# Substitutions in a minibinder against a Pseudoflavonifractor protein

We began with a 91-residue minibinder that had no reliably modelled resting place on its target, the 5-bromo-4-chloroindolyl phosphate hydrolysis protein of *Pseudoflavonifractor phocaeensis*, or possibly one domain of it. Every structure and binding outcome here was a computer prediction, not a measurement.

Target: MDQPKAKQESAPKGMEREDAVLAEIRSVNDLIENPELSRKIDRIGEITGKIFAYLRENPDKEDQLRSFLSYYLPTTLKVLRAYAQMESQDVEGENITATKARIEGMMDKVVEGFEAQLDKLFQNNAMDITSDVAVLEQMLKSDGLSQGDGLQLGG

Starting binder: EKEKIEELKKKLEELRELFDKFEKNGGTEEDFKYLFKMIDEFEKEIKKLSKDDDDKDEIKKLLVEIVELEVLVVDFILSKLDKYAKFFDDD

Here is the predicted structure of the unmutated complex.
């Protein structure tokens, strides 16, 4: 079952990478018994999925969002795996309890931070694209020119 | 086994000092990736020792202490999330 491939994560295609990232988040979540923490991990998976959906429509934004996915998300997952390791070892003590509580509190900030970053990206994109495209589409529908293939606003 | 535990205790202190140095001097992303690699190797050594059951309490304490360090490193990295967004706001 756990025969890891000798291959590194060389630049996989966008859809295979998306599935692998979401599967990793679910894998970490399966290790967590705390239901409140598990729900926050589910929320991170949802945000990550929305980021991937955004990238499908905005591939030129990949480097900006890849930094969040390549740095902040893996960093968060390292902490969650450490949390699960502490649960599996049945470790007791005041330091262990404090560390678990710190991780639980940190996850609220992680979710808020990821949501804020995502909202900023969608707000900027929505202001520029929605106003121009919606007006143009309404004009085309009014004139009966709904094809749109030759209506590229390049340049 | 007791020698290995003492080696791990010394390594833990070195990792704490390394993080303190990176935190104060503004460590790079590469610096923190290196620190995480060292923490991961530390945890693997702990797993090998826990199979023996000879010094369970000290092994559990080392596990807690390395996780505490990892949490501090992650908390520091995540505190930069807002500042990172401001860099991208700069037209």
């Amino acid at each position: 079952m756990d025969q890891p491939k000798a291959k590194q994560e060389s630049a996989p295609k966008g859809m295979e990478r998306e599935d692998a990232v979401l599967a990793e988040i679910r894998s970490v979540n399966d290790l967590i018994e705390n239901p409140e923490l598990s729900r926050k991990i589910d929320r991170i998976g949802e945000i990550t999925g929305k980021i991937f959906a955004y990238l499908r429509e905005n591939p030129d934004k990949e480097d900006q969002l890849r930094s969040f996915l390549s740095y902040y998300l893996p960093t968060t997952l390292k902490v969650l795996r450490a949390y699960a390791q502490m649960e599996s070892q049945d470790v007791e003590g005041e330091n262990i309890t404090a560390t678990k509580a710190r991780i639980e509190g940190m996850m609220d900030k992680v979710v808020e931070g990821f949501e804020a970053q995502l909202d900023k990206l969608f707000q900027n994109n929505a202001m520029d694209i929605t106003s121009d495209v919606a007006v143009l589409e309404q004009m085309l529908k009014s004139d009966g020119l709904s094809q749109g293939d030759g209506l590229q606003l390049g340049g | 086994e007791k020698e290995k535990i003492e080696e791990l205790k010394k390594k833990l202190e070195e990792l704490r000092e390394l993080f303190d140095k990176f935190e104060k001097n503004g460590g790079t992303e590469e610096d923190f990736k290196y620190l995480f690699k060292m923490i991961d190797e530390f945890e693997k050594e702990i797993k090998k020792l826990s199979k023996d059951d000879d010094d369970k309490d000290e092994i559990k304490k080392l596990l807690v202490e390395i996780v505490e360090l990892e949490v501090l490193v992650v908390d520091f990295i995540l505190s930069k999330l807002d500042k990172y967004a401001k860099f991208f706001d700069d037209d």

Each step altered the best binder so far, which we called the parent.

## K33I and E68F

Together, K33I and E68F were predicted to be unfavorable for binding. Both replaced charges with hydrophobic side chains, on binder helices 2 and 3 respectively. The placement stayed uncertain, so contacts offered no explanation.

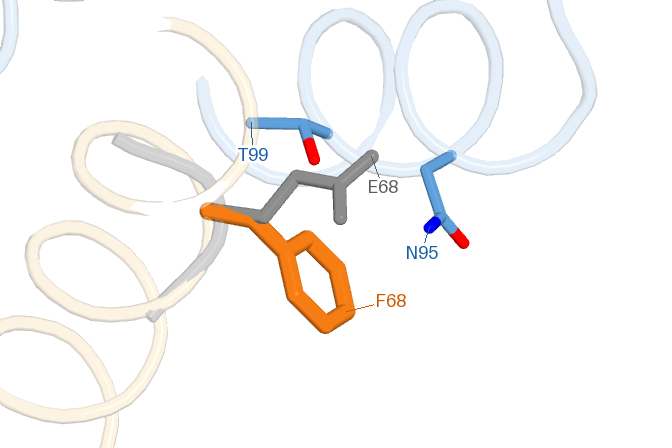
E68F near target Asn95 and Thr99, with the old binder overlaid on the new pose, the old side chain gray, the new orange and target residues blue. Each close-up shows one of several predicted models, with close polar atoms joined by dashes; a bond that most other predictions lack is treated as absent in the text.

## K33I

Predicted binding with K33I alone roughly held. The isoleucine lay against target Tyr71, but that contact brought no clear advantage, and the starting design remained the parent.

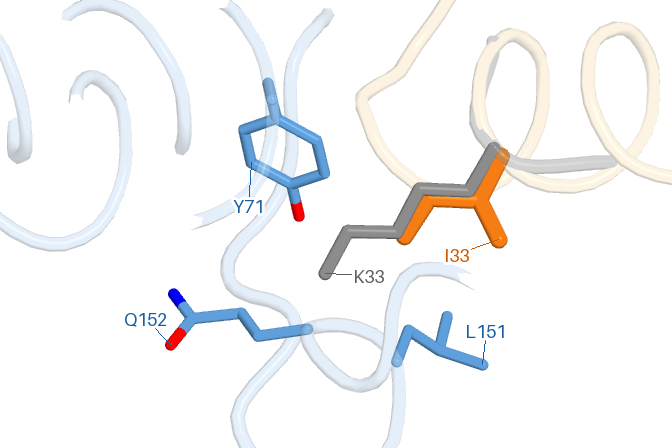
K33I, with the old binder overlaid, near target Tyr71, Leu151 and Gln152.

## L72E and L78F

With L72E and L78F, both on helix 3, modelled binding came out far stronger than for the parent. The binder now had a defined pose. Its Glu72 only grazed target Arg102, while its Phe78 nestled against target Tyr72, Val110 and Phe114. That hydrophobic patch plausibly suited an aromatic ring, though this step could not divide the credit. We carried both forward.

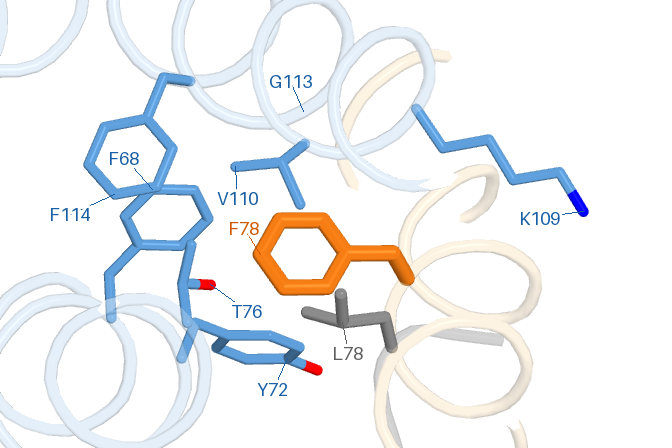
L78F among target Phe68, Tyr72, Val110 and Phe114.

## I77A

I77A was unfavorable for predicted binding. On helix 3, isoleucine had touched target Tyr71 and Tyr72. Alanine reached only Tyr72 and the pose shifted, suggesting that a methyl group was too little support.

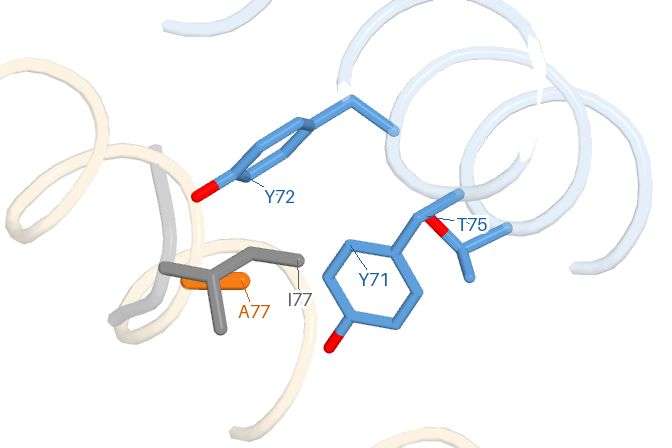
I77A beside target Tyr71, Tyr72 and Thr75.

## V67Y

Computed binding with V67Y worsened. This helix 3 valine had rested on target Met86 and Thr99. Tyrosine kept Met86, left Thr99, and added Ala82 and a hydrogen bond to Gln85. Despite those additions, the ring perhaps fitted less comfortably.

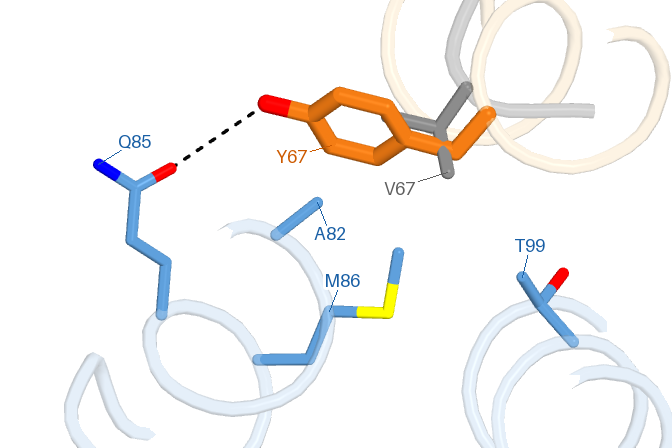
V67Y among target Ala82, Gln85, Met86 and Thr99.

## E29F and V74S

With E29F and V74S, predicted binding came out weaker than for the parent. On helix 2, phenylalanine kept target Tyr71 but gave up glutamate's hydrogen bond to Ser67. On helix 3, serine merely brushed target Thr75, Val79 and Met106, where valine had packed. The binder moved, and either loss could have mattered.

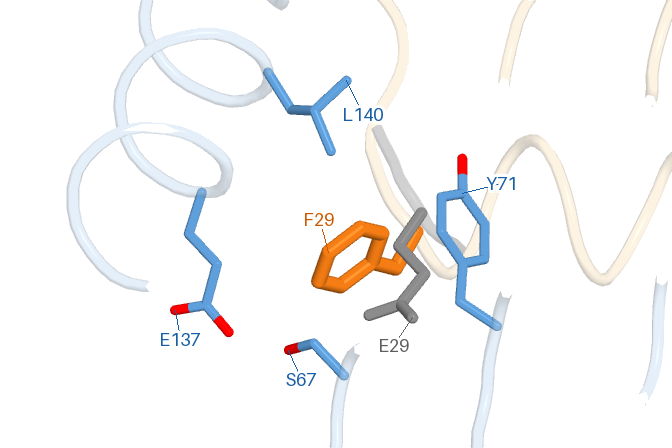
E29F, with the old binder overlaid, near target Ser67 and Tyr71.

## F32M

F32M, on helix 2, was computed to be unfavorable for binding. Both side chains touched target Tyr71, but binder Phe78 lost target Tyr72. Flexible methionine may have braced the interface less well than a rigid ring.

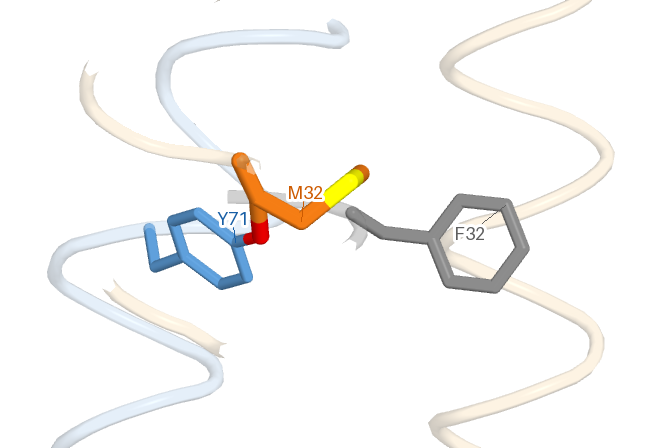
F32M beside target Tyr71.

## K33I with Glu72 and Phe78 present

Modelled binding with K33I improved, and we kept the substitution. Lysine had touched target Tyr71, and isoleucine covered Ser67 too. The pose adjusted: binder Phe36 gained target Tyr72, and binder Lys37 met Tyr71 as binder Glu29, Phe32 and Ile77 left it. A substitution that had earlier looked neutral apparently needed an established interface to pay off.

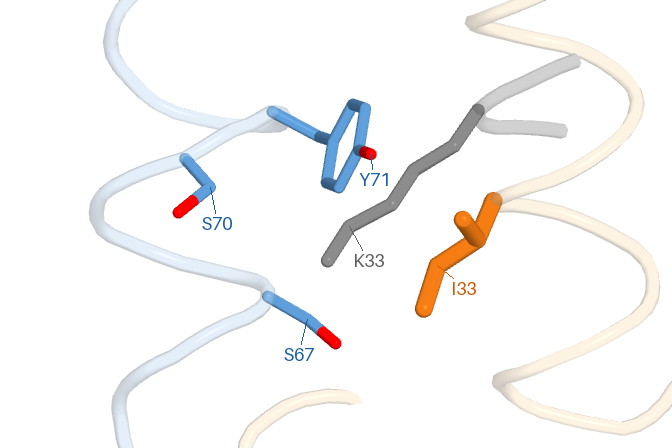
K33I beside target Ser67, Ser70 and Tyr71.

## F78I

With F78I, predicted binding came out far weaker than for the parent. Phenylalanine had reached target Phe68, Tyr72, Val110 and Phe114. Isoleucine lost both target phenylalanines, and the pose changed. This single substitution argued that the patch needed a ring's reach, beyond simple hydrophobicity.

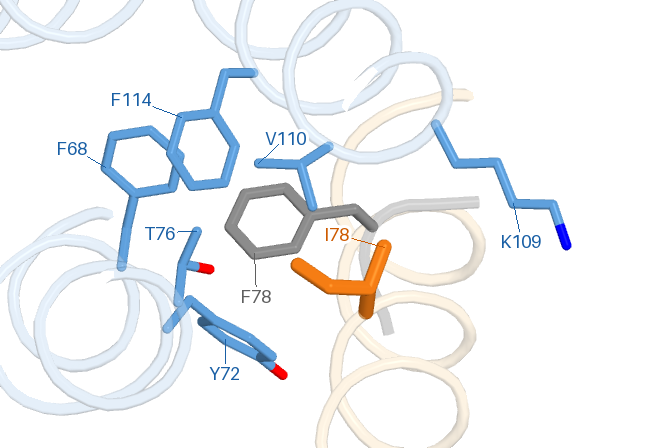
F78I among target Phe68, Tyr72, Val110 and Phe114.

## E29D and K60A

The pair E29D and K60A was strongly unfavorable for modelled binding. Aspartate retained the hydrogen bond to target Ser67 and added one to Tyr72, but no longer packed on Ser67. Position 60, on helix 3, had no lasting contact before or after. The binder shifted, and neither substitution could be blamed alone.

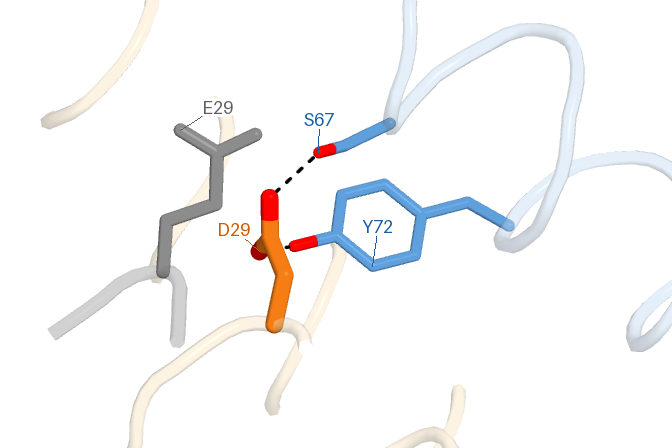
E29D beside target Ser67 and Tyr72.

## V71D

Predicted binding with V71D worsened sharply. This helix 3 valine had sat among target Val79, Arg102, Ile103 and Met106. Aspartate lost Val79, formed no salt bridge with Arg102, and came with a changed pose. Placing a charge among mostly hydrophobic neighbors was probably costly.

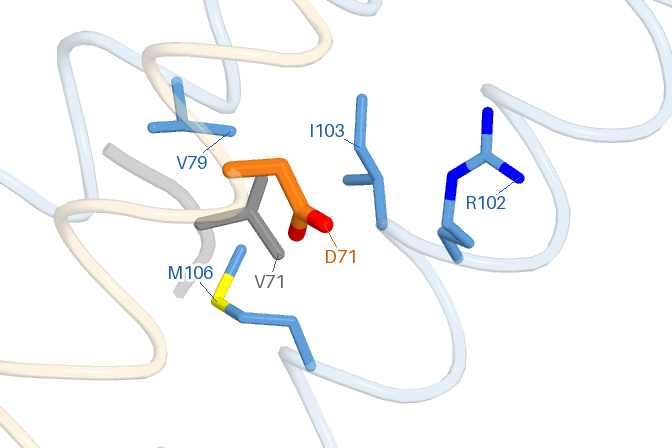
V71D among target Val79, Arg102, Ile103 and Met106.

## E29K and D75E

With E29K and D75E, computed binding came out weaker than for the parent. Lysine lost glutamate's hold on target Ser67. On helix 3, Glu75 kept aspartate's contact with target Lys109, adding Met106 and a salt bridge to Arg102. However, the pose moved and binder Glu43 lost its bridge to target Lys78, so the losses may have outweighed the gains.

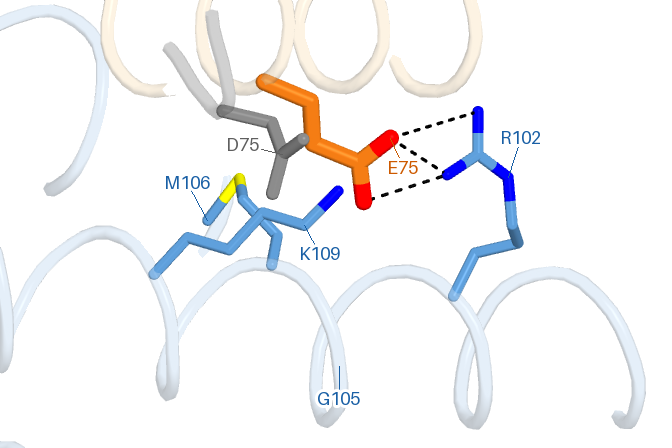
D75E beside target Arg102, Met106 and Lys109.

## Y84L

Y84L was predicted to be highly unfavorable for binding. This loop tyrosine had packed against target Tyr72 and hydrogen-bonded to it through the backbone. Leucine kept no stable contact, and the binder shifted. The tyrosine had likely held the loop in position.

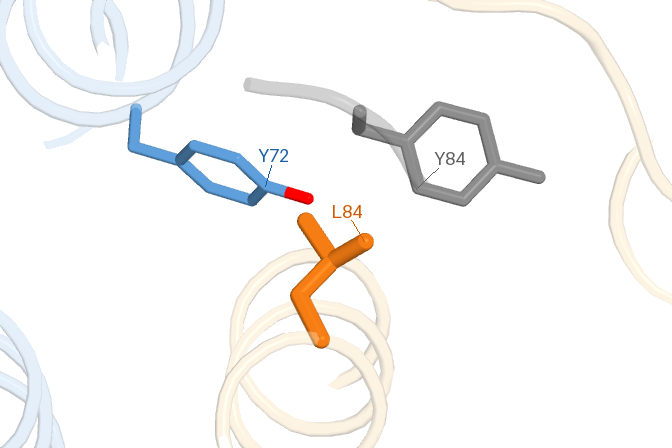
Y84L, with the old binder overlaid, near target Tyr72.

## I33Y

Modelled binding with I33Y worsened greatly. Tyrosine kept target Tyr71 but lost Ser67, and binder Phe88 came away from target Lys120. Compact isoleucine seemed to suit this spot better than either a large ring or the original lysine.

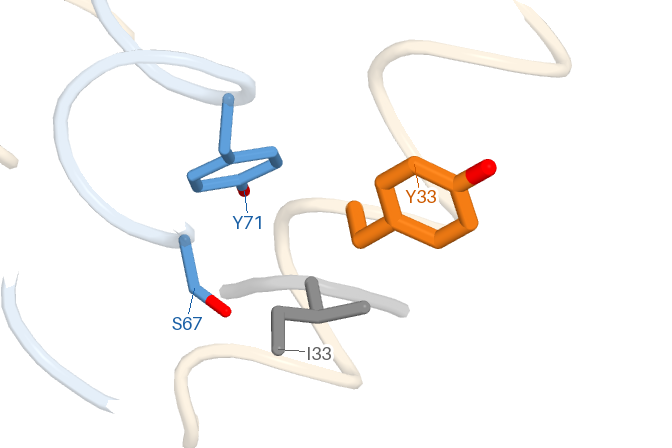
I33Y beside target Ser67 and Tyr71.

## I77V

With I77V, predicted binding came out weaker than for the parent. Valine still touched target Tyr72, but binder Val74, Phe78 and Tyr84 lost packing against target Thr75, Phe68 and Tyr72, respectively. As with alanine, trimming this side chain appeared to loosen the fit.

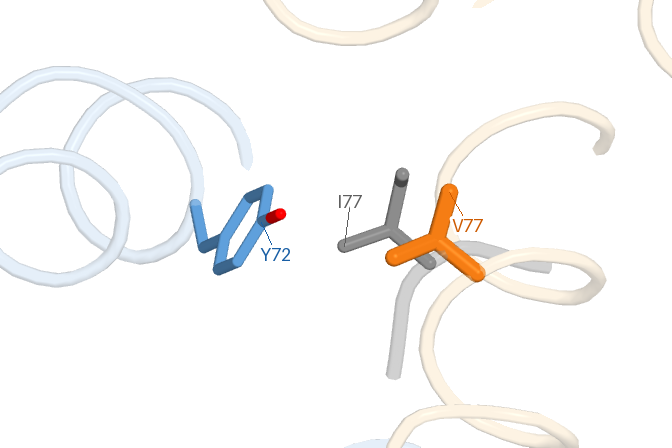
I77V beside target Tyr72.

## E70F and F88K

E70F with F88K was very unfavorable for computed binding. On helix 3, Phe70 touched target Lys78 and Val79 but gave up glutamate's salt bridge to Lys78 and its contact with Thr75. In the loop, Lys88 abandoned target Lys120 and Leu121, perhaps repelled by the former. The pose changed, and the two effects could not be separated.

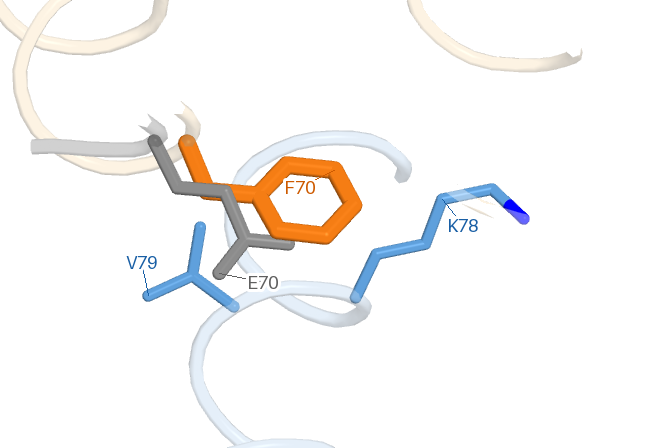
E70F beside target Lys78 and Val79.

## F36W and Y84F

Predicted binding with F36W and Y84F worsened substantially. On helix 2, Phe36 had touched target Tyr71, Tyr72 and Thr75. In a shifted pose, tryptophan left both tyrosines, hydrogen-bonded to Thr75 and reached Lys78. Binder Phe84 lost target Tyr72, as leucine had. The missing hydroxyl may have mattered, but so might tryptophan's bulk.

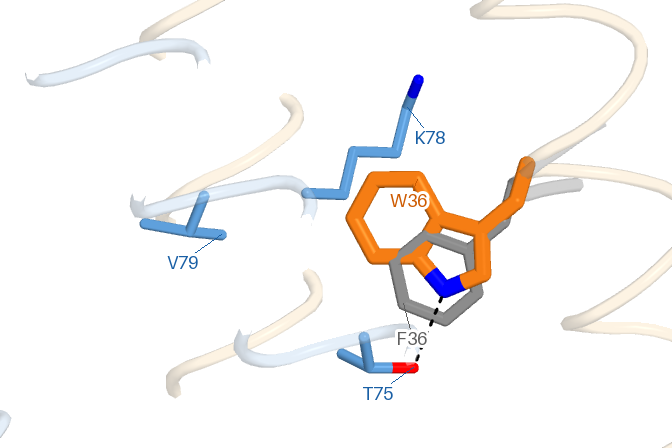
F36W beside target Thr75, Lys78 and Val79.

## V71A

With V71A, modelled binding came out stronger than for the parent, and we kept it. Of valine's partners, alanine retained only target Arg102. Binder Glu68 lost a hydrogen bond to target Thr99, but binder Val64 gained target Asn95 and Thr99, and binder Val67 gained Met86. A smaller side chain may have let helix 3 settle without the charge that aspartate had brought.

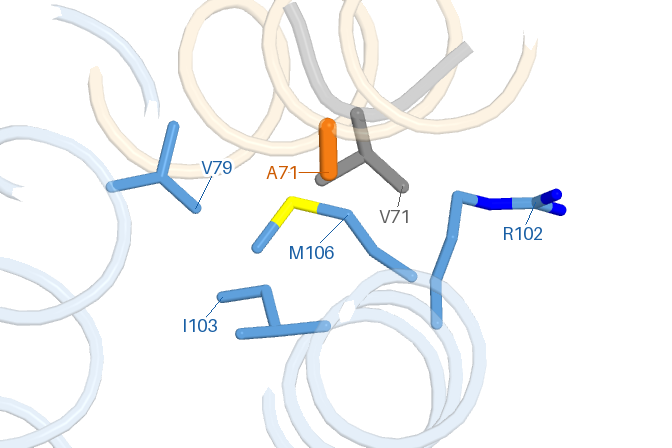
V71A among target Val79, Arg102, Ile103 and Met106.

## What the predictions favored

The best design carried K33I, V71A, L72E and L78F. It had a confidently modelled interface and far stronger predicted binding than the start.

Final binder: EKEKIEELKKKLEELRELFDKFEKNGGTEEDFIYLFKMIDEFEKEIKKLSKDDDDKDEIKKLLVEIVELEAEVVDFIFSKLDKYAKFFDDD

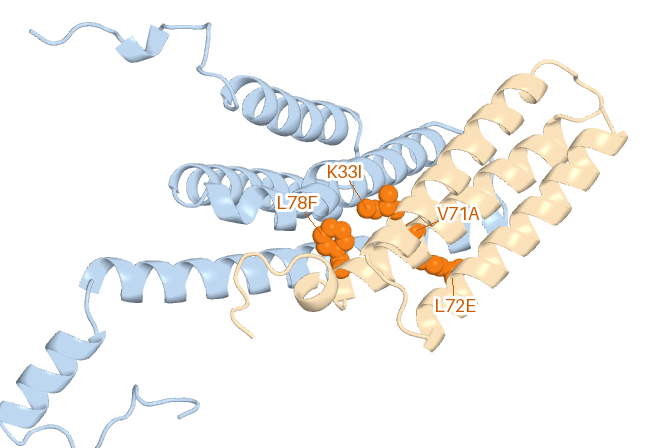
The final complex, with the target pale blue, the binder pale orange and side chains differing from the start as orange spheres.

The predictions favored an aromatic anchor, binder Phe78, against target Phe68, Tyr72, Val110 and Phe114. Around target Tyr71 and Tyr72, they preferred isoleucine at binder positions 33 and 77, tyrosine at 84, and phenylalanine at 32, although the last ended without direct contact. Along helix 3, they favored valine over tyrosine at 67, and a small, uncharged residue at 71.

Other binder positions contributed contacts but were never varied alone. Phe36 and Val74 packed around target Thr75, while Phe87 and Phe88 lay against target Gln117 and hydrophobic neighbors. Glu29 hydrogen-bonded to target Ser67. Acidic side chains met the target's positive charges: Asp40, Glu43 and Glu70 paired with Lys78, Glu68 and Glu72 with Arg102, and Asp82 with Lys120.

The changes to avoid, by these predictions, were replacing the rings at binder positions 32, 78 or 84 with nonaromatic side chains, shortening Ile77, putting tyrosine at 33 or 67, and placing a negative charge at 71.